# Nanobody design at a helical face of archaeal acylphosphatase

An aspartate stands out among the alanines and leucines on one helical face of an archaeal acylphosphatase, the target of this 118-residue nanobody. The effects on binding described here, like the structures behind them, come from prediction and not from experiment.

Target sequence: MQIRAIAIVHGKVQGVGFRAATRALALDLGVKGYVENLSDGTVRVVAEAEEDIMENFLKCIEARELFGKNIVSKMDVTRENATGEFNDFSILR

Starting nanobody: QVQLVESGGGLVQAGGSLRLSCAASGSDFSLYVIGWYRQAPGKQRDFLAVIFRAGDKFYADSVKGRFTISRDNAKNTAYLQMNSLKVEDTAVYYCAARDILVEVKTYWGQGTQVTVSS

A model of the two together, with the target as the first chain:
């Protein structure tokens, strides 16, 4: 079952390569969607994938060992039905 | 289940270079995201570099421009080329392999000591 997740990622996540690493992870997993910096210092990730792949994706984004400790302090995730609108994974500004 | 063995550590003078190797066995190396980390006595383990399955690379600011991560999936080996070494680079260096496809899980090597003398 394809699902959509919208994650608001908190922490020291801007200006540290987090968006580029998130895209690299998405490409490795086959996740579609986008990532963007928000003006309040958080990062928004909008992703579509099969549910089990989505759970691995979200776990990897939150995991601190890949990028050094204390990058992500929390994530606020909303799940909904996928629309199928994405064909790649992009970095928006 | 992947097993990792680091090699190439040793004693080197400041300004020198070392190349670390991370040999993997027991699983297909191409399935893993590979990272290098280090831990100095009394310090937390620090991230240094990561290489994703498709080859994208990311570095900690403290080593950017001096260290280069690479992988050779045909040889089941990852590398960390360390140039312009400083005394503060002295640590045990660890290779890690992360399964992201089936179960989010990290496998660690035993570490190799790098000592940089002034």
């Amino acid at each position: 079952m394809q699902i959509r997740a919208i994650a608001i990622v908190h922490g020291k996540v801007q200006g540290v390569g987090f968006r580029a690493a998130t895209r690299a992870l998405a490409l490795d997993l086959g996740v579609k969607g986008y990532v963007e910096n928000l003006s309040d210092g958080t990062v928004r990730v909008v992703a579509e994938a099969e549910e089990d792949i989505m759970e691995n994706f979200l776990k990897c984004i939150e995991a601190r060992e890949l990028f050094g400790k204390n990058i992500v302090s929390k994530m606020d995730v909303t799940r909904e039905n996928a629309t199928g609108e994405f064909n790649d994974f992009s970095i928006l500004r | 289940q992947v097993q990792l063995v680091e090699s190439g550590g040793g004693l080197v003078q400041a300004g020198g270079s070392l190349r670390l190797s991370c040999a993997a066995s027991g699983s297909d190396f191409s399935l893993y995201v590979i990272g290098w980390y280090r831990q100095a006595p009394g310090k937390q383990r620090d991230f240094l570099a990561v290489i994703f399955r498709a080859g994208d690379k990311f570095y900690a600011d403290s080593v950017k421009g001096r260290f280069t991560i690479s992988r050779d999936n045909a040889k089941n080996t990852a590398y960390l080329q360390m140039n312009s070494l400083k005394v503060e680079d002295t640590a045990v260096y660890y290779c890690a392999a992360r399964d992201i496809l089936v179960e989010v899980k990290t496998y660690w090597g035993q570490g190799t000591q790098v000592t940089v003398s002034s």

Numbering is sequential along each chain, with no antibody scheme. The aspartate is target D28, and the binder's CDR2 loop lies along its helix. CDR3 meets target N56, K59 and C60, while framework residues Y37 and F47 cover target E65 to G68. All mutations are in the binder, and each variant is built from and compared with the best design so far.

## CDR3 and a contact from CDR2

What does D56Q+R98N+L101E do? It is predicted to be severely damaging. In CDR2, D56 rested on target A24. In CDR3, R98 grazed target C60, A63, E65 and L66, and the L101 backbone hydrogen-bonded to target N56. The variant has no reliable binding pose, so the effects of its three charge changes cannot be separated.

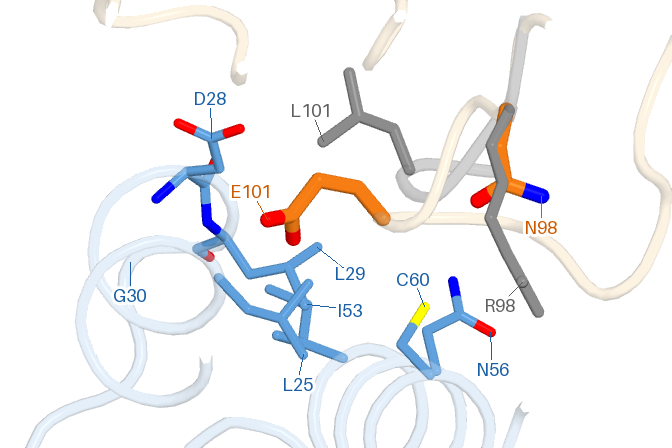
L101E and R98N overlaid on the earlier pose near target D28, N56 and C60, with old side chains gray, new ones orange and target residues blue. Dashes in these pictures mark polar contacts in a single prediction; only those that persist from model to model count as bonds in the text.

How does D56G+I100Y+V102T fare? It ranks far worse, and its placement is uncertain. Binder I100 lay against target L25, L29 and C60, a nonpolar patch that tyrosine might overfill. However, glycine also removes the side chain that met target A24, and threonine alters a slight contact with target N56.

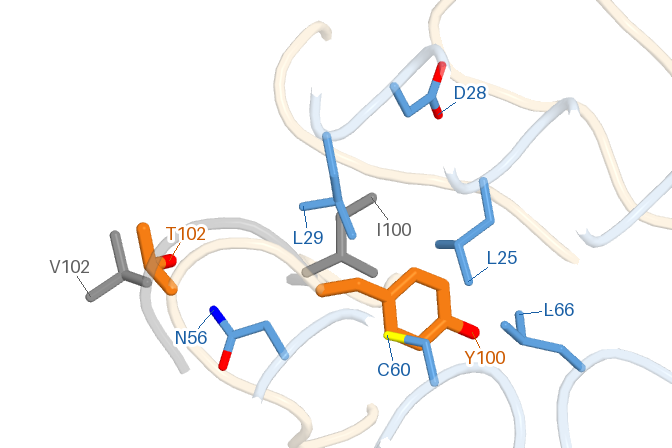
I100Y and V102T overlaid on the earlier pose near target L25, L29, N56 and C60.

## CDR1, CDR2 and the helix bearing target D28

What comes of V33I+V50M, in CDR1 and CDR2? The pair is predicted to be tolerated, with essentially no change in rank. Methionine packs against target L66, which valine only brushed, and I33 adds a faint touch on target L25 to that on D28. There seems to be room for larger nonpolar groups but no net reward, and the starting design stays.

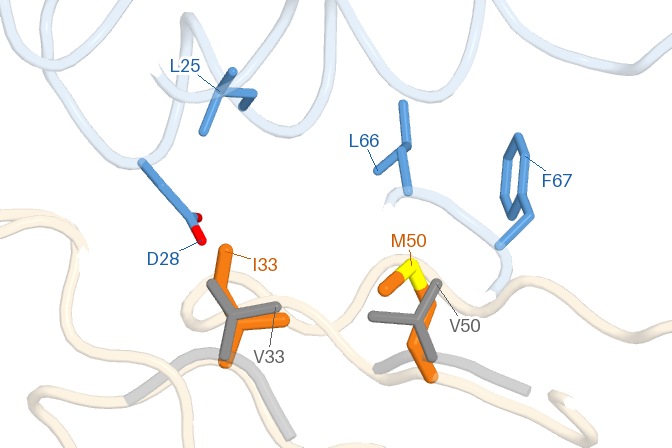
V50M and V33I beside target L25, D28, L66 and F67.

What is the effect of R53I, in CDR2? It is computed to be favorable and becomes the best design so far. Isoleucine gives up arginine's hydrogen bond to the backbone of target D28, but still packs on that aspartate and bonds to it through its own backbone. A positive charge is apparently unnecessary here. A compact, branched side chain may cover the spot with less flexibility to lose.

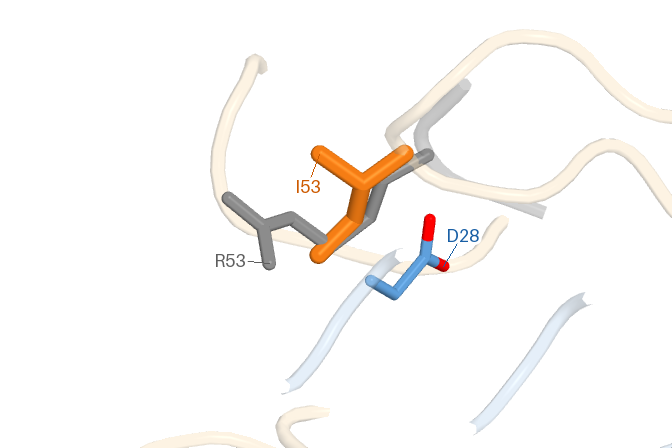
R53I beside target D28.

Where does D28T+F29L+A54L rank? Far below the R53I design, with no dependable pose. The binder's own D28 and F29, in CDR1, had no lasting target contact, while the A54 backbone bonded to target D28. These contacts do not explain the drop.

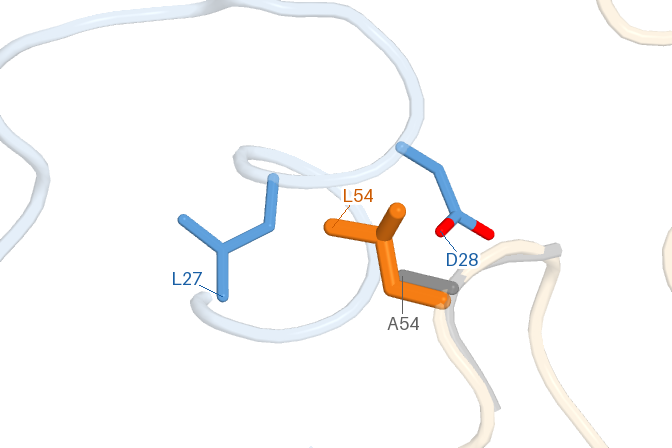
A54L overlaid on the earlier pose near target L27 and D28.

What follows from F52R+R98H? A much weaker binder is expected, and no convincing complex emerges. F52, in CDR2, lay across target A24, L25 and D28, whereas R98 only skimmed target E65 and L66. Putting a charge on that mostly nonpolar helix surface is the likelier cause, though it is not isolated.

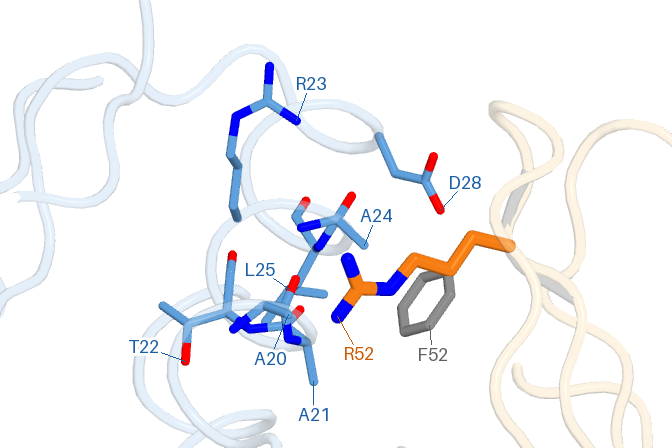
F52R overlaid on the earlier pose near target A24, L25 and D28.

How about F52L+F58W, both in CDR2? This is computed to be highly unfavorable, again without a trustworthy pose. Leucine shrinks the side chain covering target A24 and L25, and tryptophan enlarges the one against target A20, A21, A24 and F67. Either could spoil the fit.

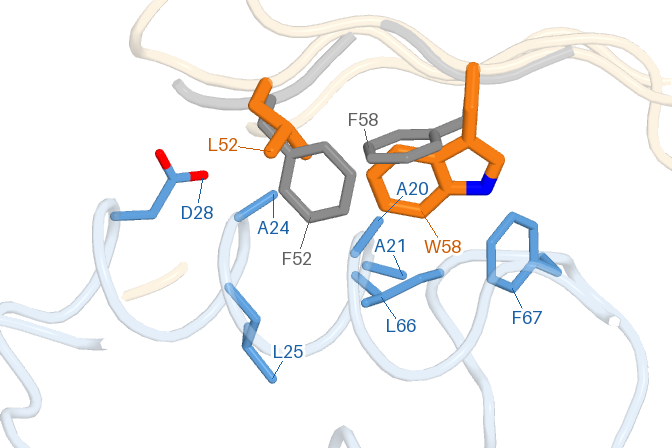
F58W and F52L overlaid on the earlier pose near target A20, A21, A24, L25 and F67.

What does F58Y+T106A bring? It scores below the best design so far. Tyrosine hydrogen-bonds to the backbone of target V16 and meets G17, A21 and F67, but leaves A20 and A24. Position 106, in CDR3, still just brushes target E65. Elsewhere, binder Q44 gains target K69 and R98 gains L66, while I100 loses L25 and D28. The new bonds may come at the price of a shifted fit.

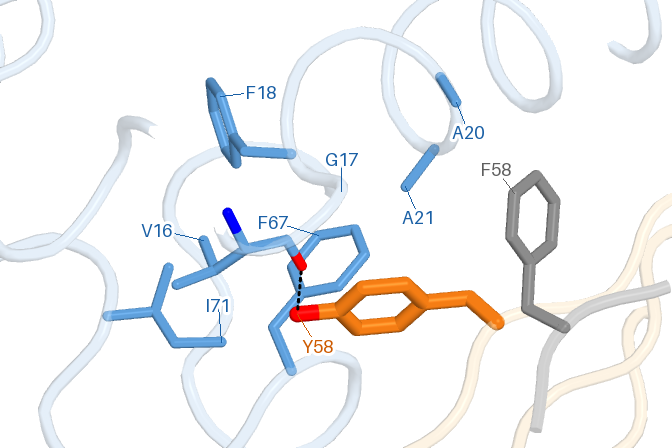
F58Y near target V16, G17, A21 and F67.

## CDR3 between target N56 and E65

How does L101K+T106Y compare? It ranks far worse. Lysine keeps the backbone bond to target N56, and tyrosine makes fuller contact with target E65. However, binder F58 loses target F67, and V104 loses target N56. The added charge or bulk may unsettle the neighboring packing.

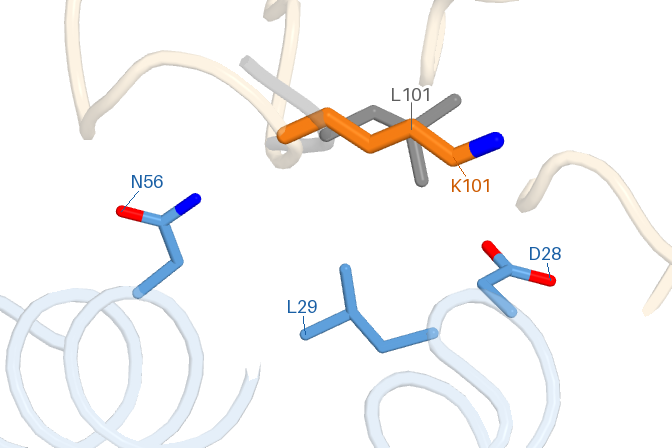
L101K near target D28, L29 and N56.

What happens with R98S+L101V+V104S? The variant scores far below the best design so far. V104 fitted against target N56, K59 and C60, but serine reaches only K59. S98 only grazes target L66, V101 preserves the backbone bond, and binder V33 gains L66. Lost packing at 104 is a plausible cause, although all three side chains shrink.

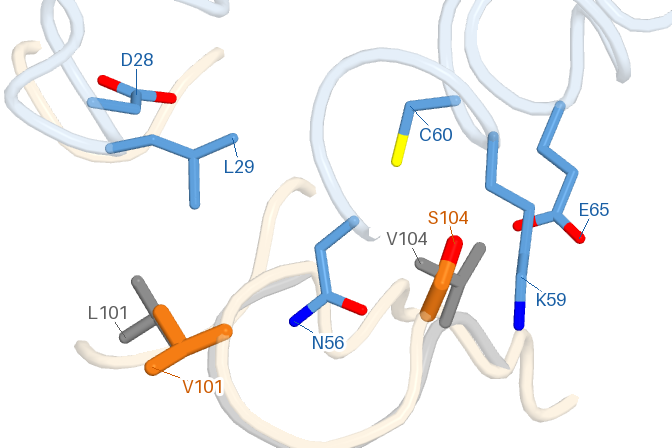
V104S and L101V near target N56, K59, C60 and E65.

## Across the three loops

What is the result of A54L+F58L+D99E? It is predicted to be advantageous and takes over as the best design so far. L54 retains the backbone bond to target D28 and adds packing on L27 and D28, so leucine here need not be harmful, despite the earlier variant containing it. L58 keeps target A20 and A21 but releases A24 and F67, and position 99, in CDR3, remains without steady contact. Binder Y37 bonds to the target E65 backbone and joins V50 on L66, while I100 loses L25 and D28. Better nonpolar coverage around target L27 and L66 could explain the gain, but no single mutation can be credited.

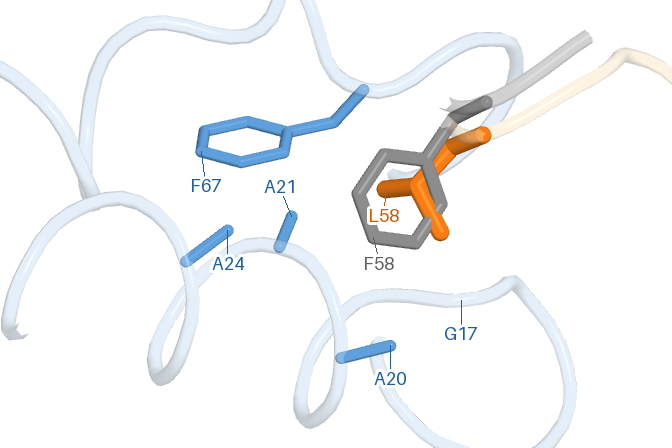
F58L near target A20, A21, A24 and F67.

What does I100Q+V104Q do to this design? It is predicted to be very damaging, leaving the pose unresolved. I100 sat on target L29 and C60, and V104 on target N56, K59 and C60. Glutamine's polar amide probably suits this patch poorly, in keeping with the earlier tyrosine and serine variants.

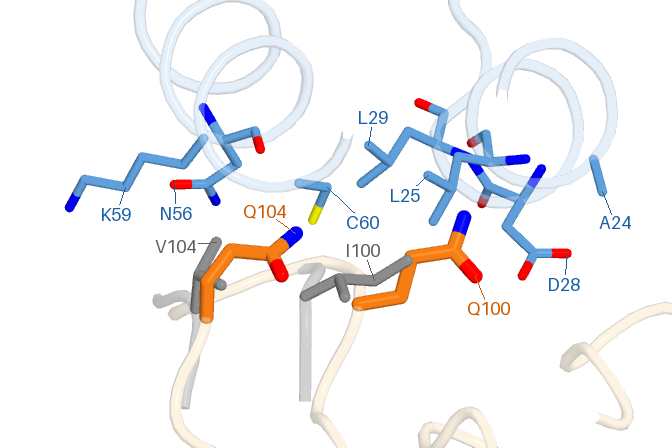
I100Q and V104Q overlaid on the earlier pose near target L29, N56, K59 and C60.

How does I53P+L54R perform? It is expected to be a far weaker binder. Proline still touches target D28 but, lacking a backbone NH, loses the hydrogen bond. R54 keeps leucine's contacts and adds a bond to the target L27 backbone, while binder I100 and L101 gain target L25 and L29, respectively. The missing bond to D28 may outweigh these additions.

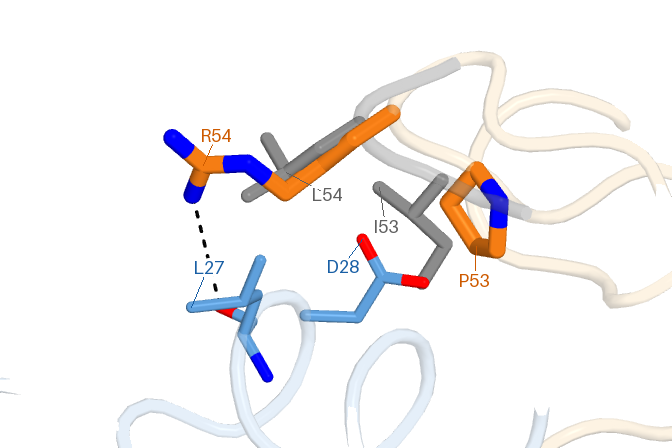
L54R and I53P beside target L27 and D28.

Where does I53Y+L58I stand? It ranks far worse, with no clear binding position. A large ring replaces the isoleucine against target D28, and branching moves nearer the backbone at 58, which faced target A20 and A21. Either shape change could be responsible.

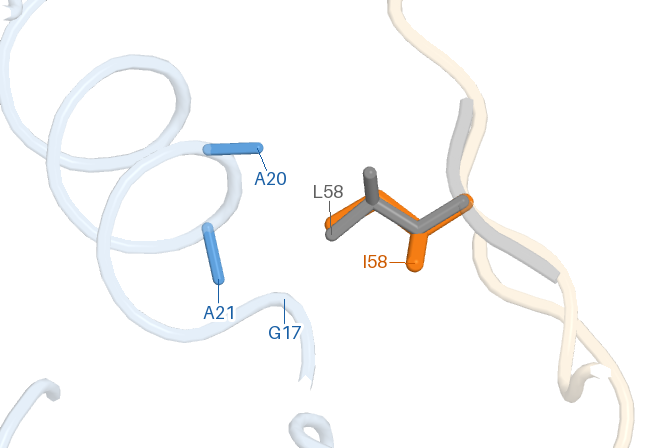
L58I overlaid on the earlier pose near target G17, A20 and A21.

What about V33P+L54I? This pair is computed to be strongly unfavorable, even though binder D56 gains a salt bridge to target R23. I54 reproduces leucine's contacts with target L27 and D28. P33 loses valine's packing on target L66 and only skims D28, so lost packing or a distorted CDR1 backbone is the more natural suspect.

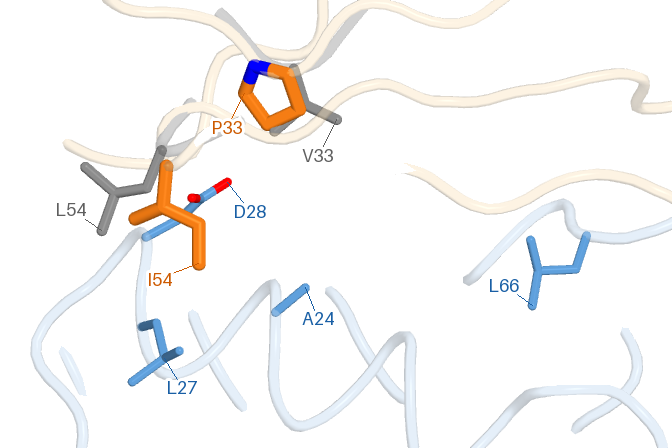
L54I and V33P near target L27, D28 and L66.

What does F29L+R98L yield? It scores above the best design so far and is kept. Neither leucine contacts the target steadily, although R98 had rested on target L66. Binder L58 moves from target A20 and A21 to F67. The contacts offer no clear explanation, and the benefit may lie in loop shape. With F29L and A54L now both accepted, suspicion for their earlier joint loss falls on binder D28T, though it was never tested alone.

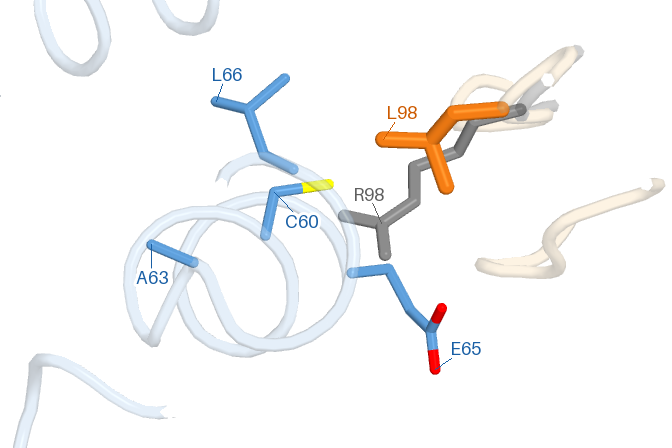
R98L near target C60, A63, E65 and L66.

## What the target wants from a binder

The best design overall carries F29L+R53I+A54L+F58L+R98L+D99E. It ranks far better than the start, and its interface is predicted with confidence.

Final nanobody: QVQLVESGGGLVQAGGSLRLSCAASGSDLSLYVIGWYRQAPGKQRDFLAVIFILGDKLYADSVKGRFTISRDNAKNTAYLQMNSLKVEDTAVYYCAALEILVEVKTYWGQGTQVTVSS

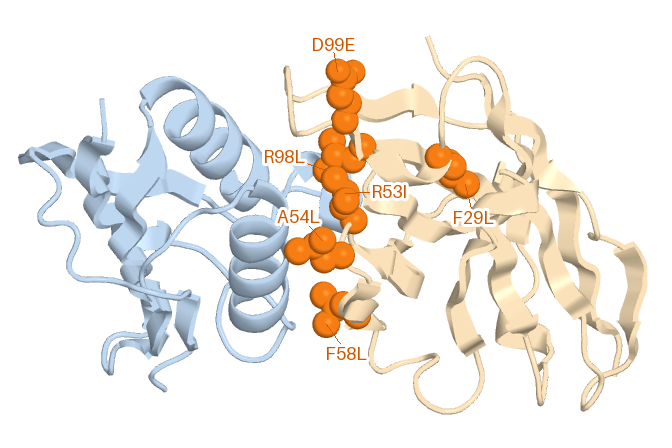
The final complex, with the target pale blue, the binder pale orange and side chains that differ from the start as orange spheres.

The predictions favor backbone hydrogen bonds surrounded by nonpolar packing. Binder positions 53 and 54 bond to target D28, with isoleucine and leucine as the preferred side chains. Positions 100 and 101 bond to target N56, while the branched, nonpolar I100 and V104 cover target C60 and its neighbors. Aromatic F52 spans target A21, A24, L25 and L66. Around target L66 and F67, aromatic Y37 and F47 join aliphatic V50 and L58, with Y37 also bonding to the target backbone.

The predictions disfavor variants with proline at 33 or 53, polar residues at 100 or 104, charge at 52 or 101, or larger rings at 58, although these mutations were all tested alongside others. An extra hydrogen bond or salt bridge does not by itself promise stronger predicted binding.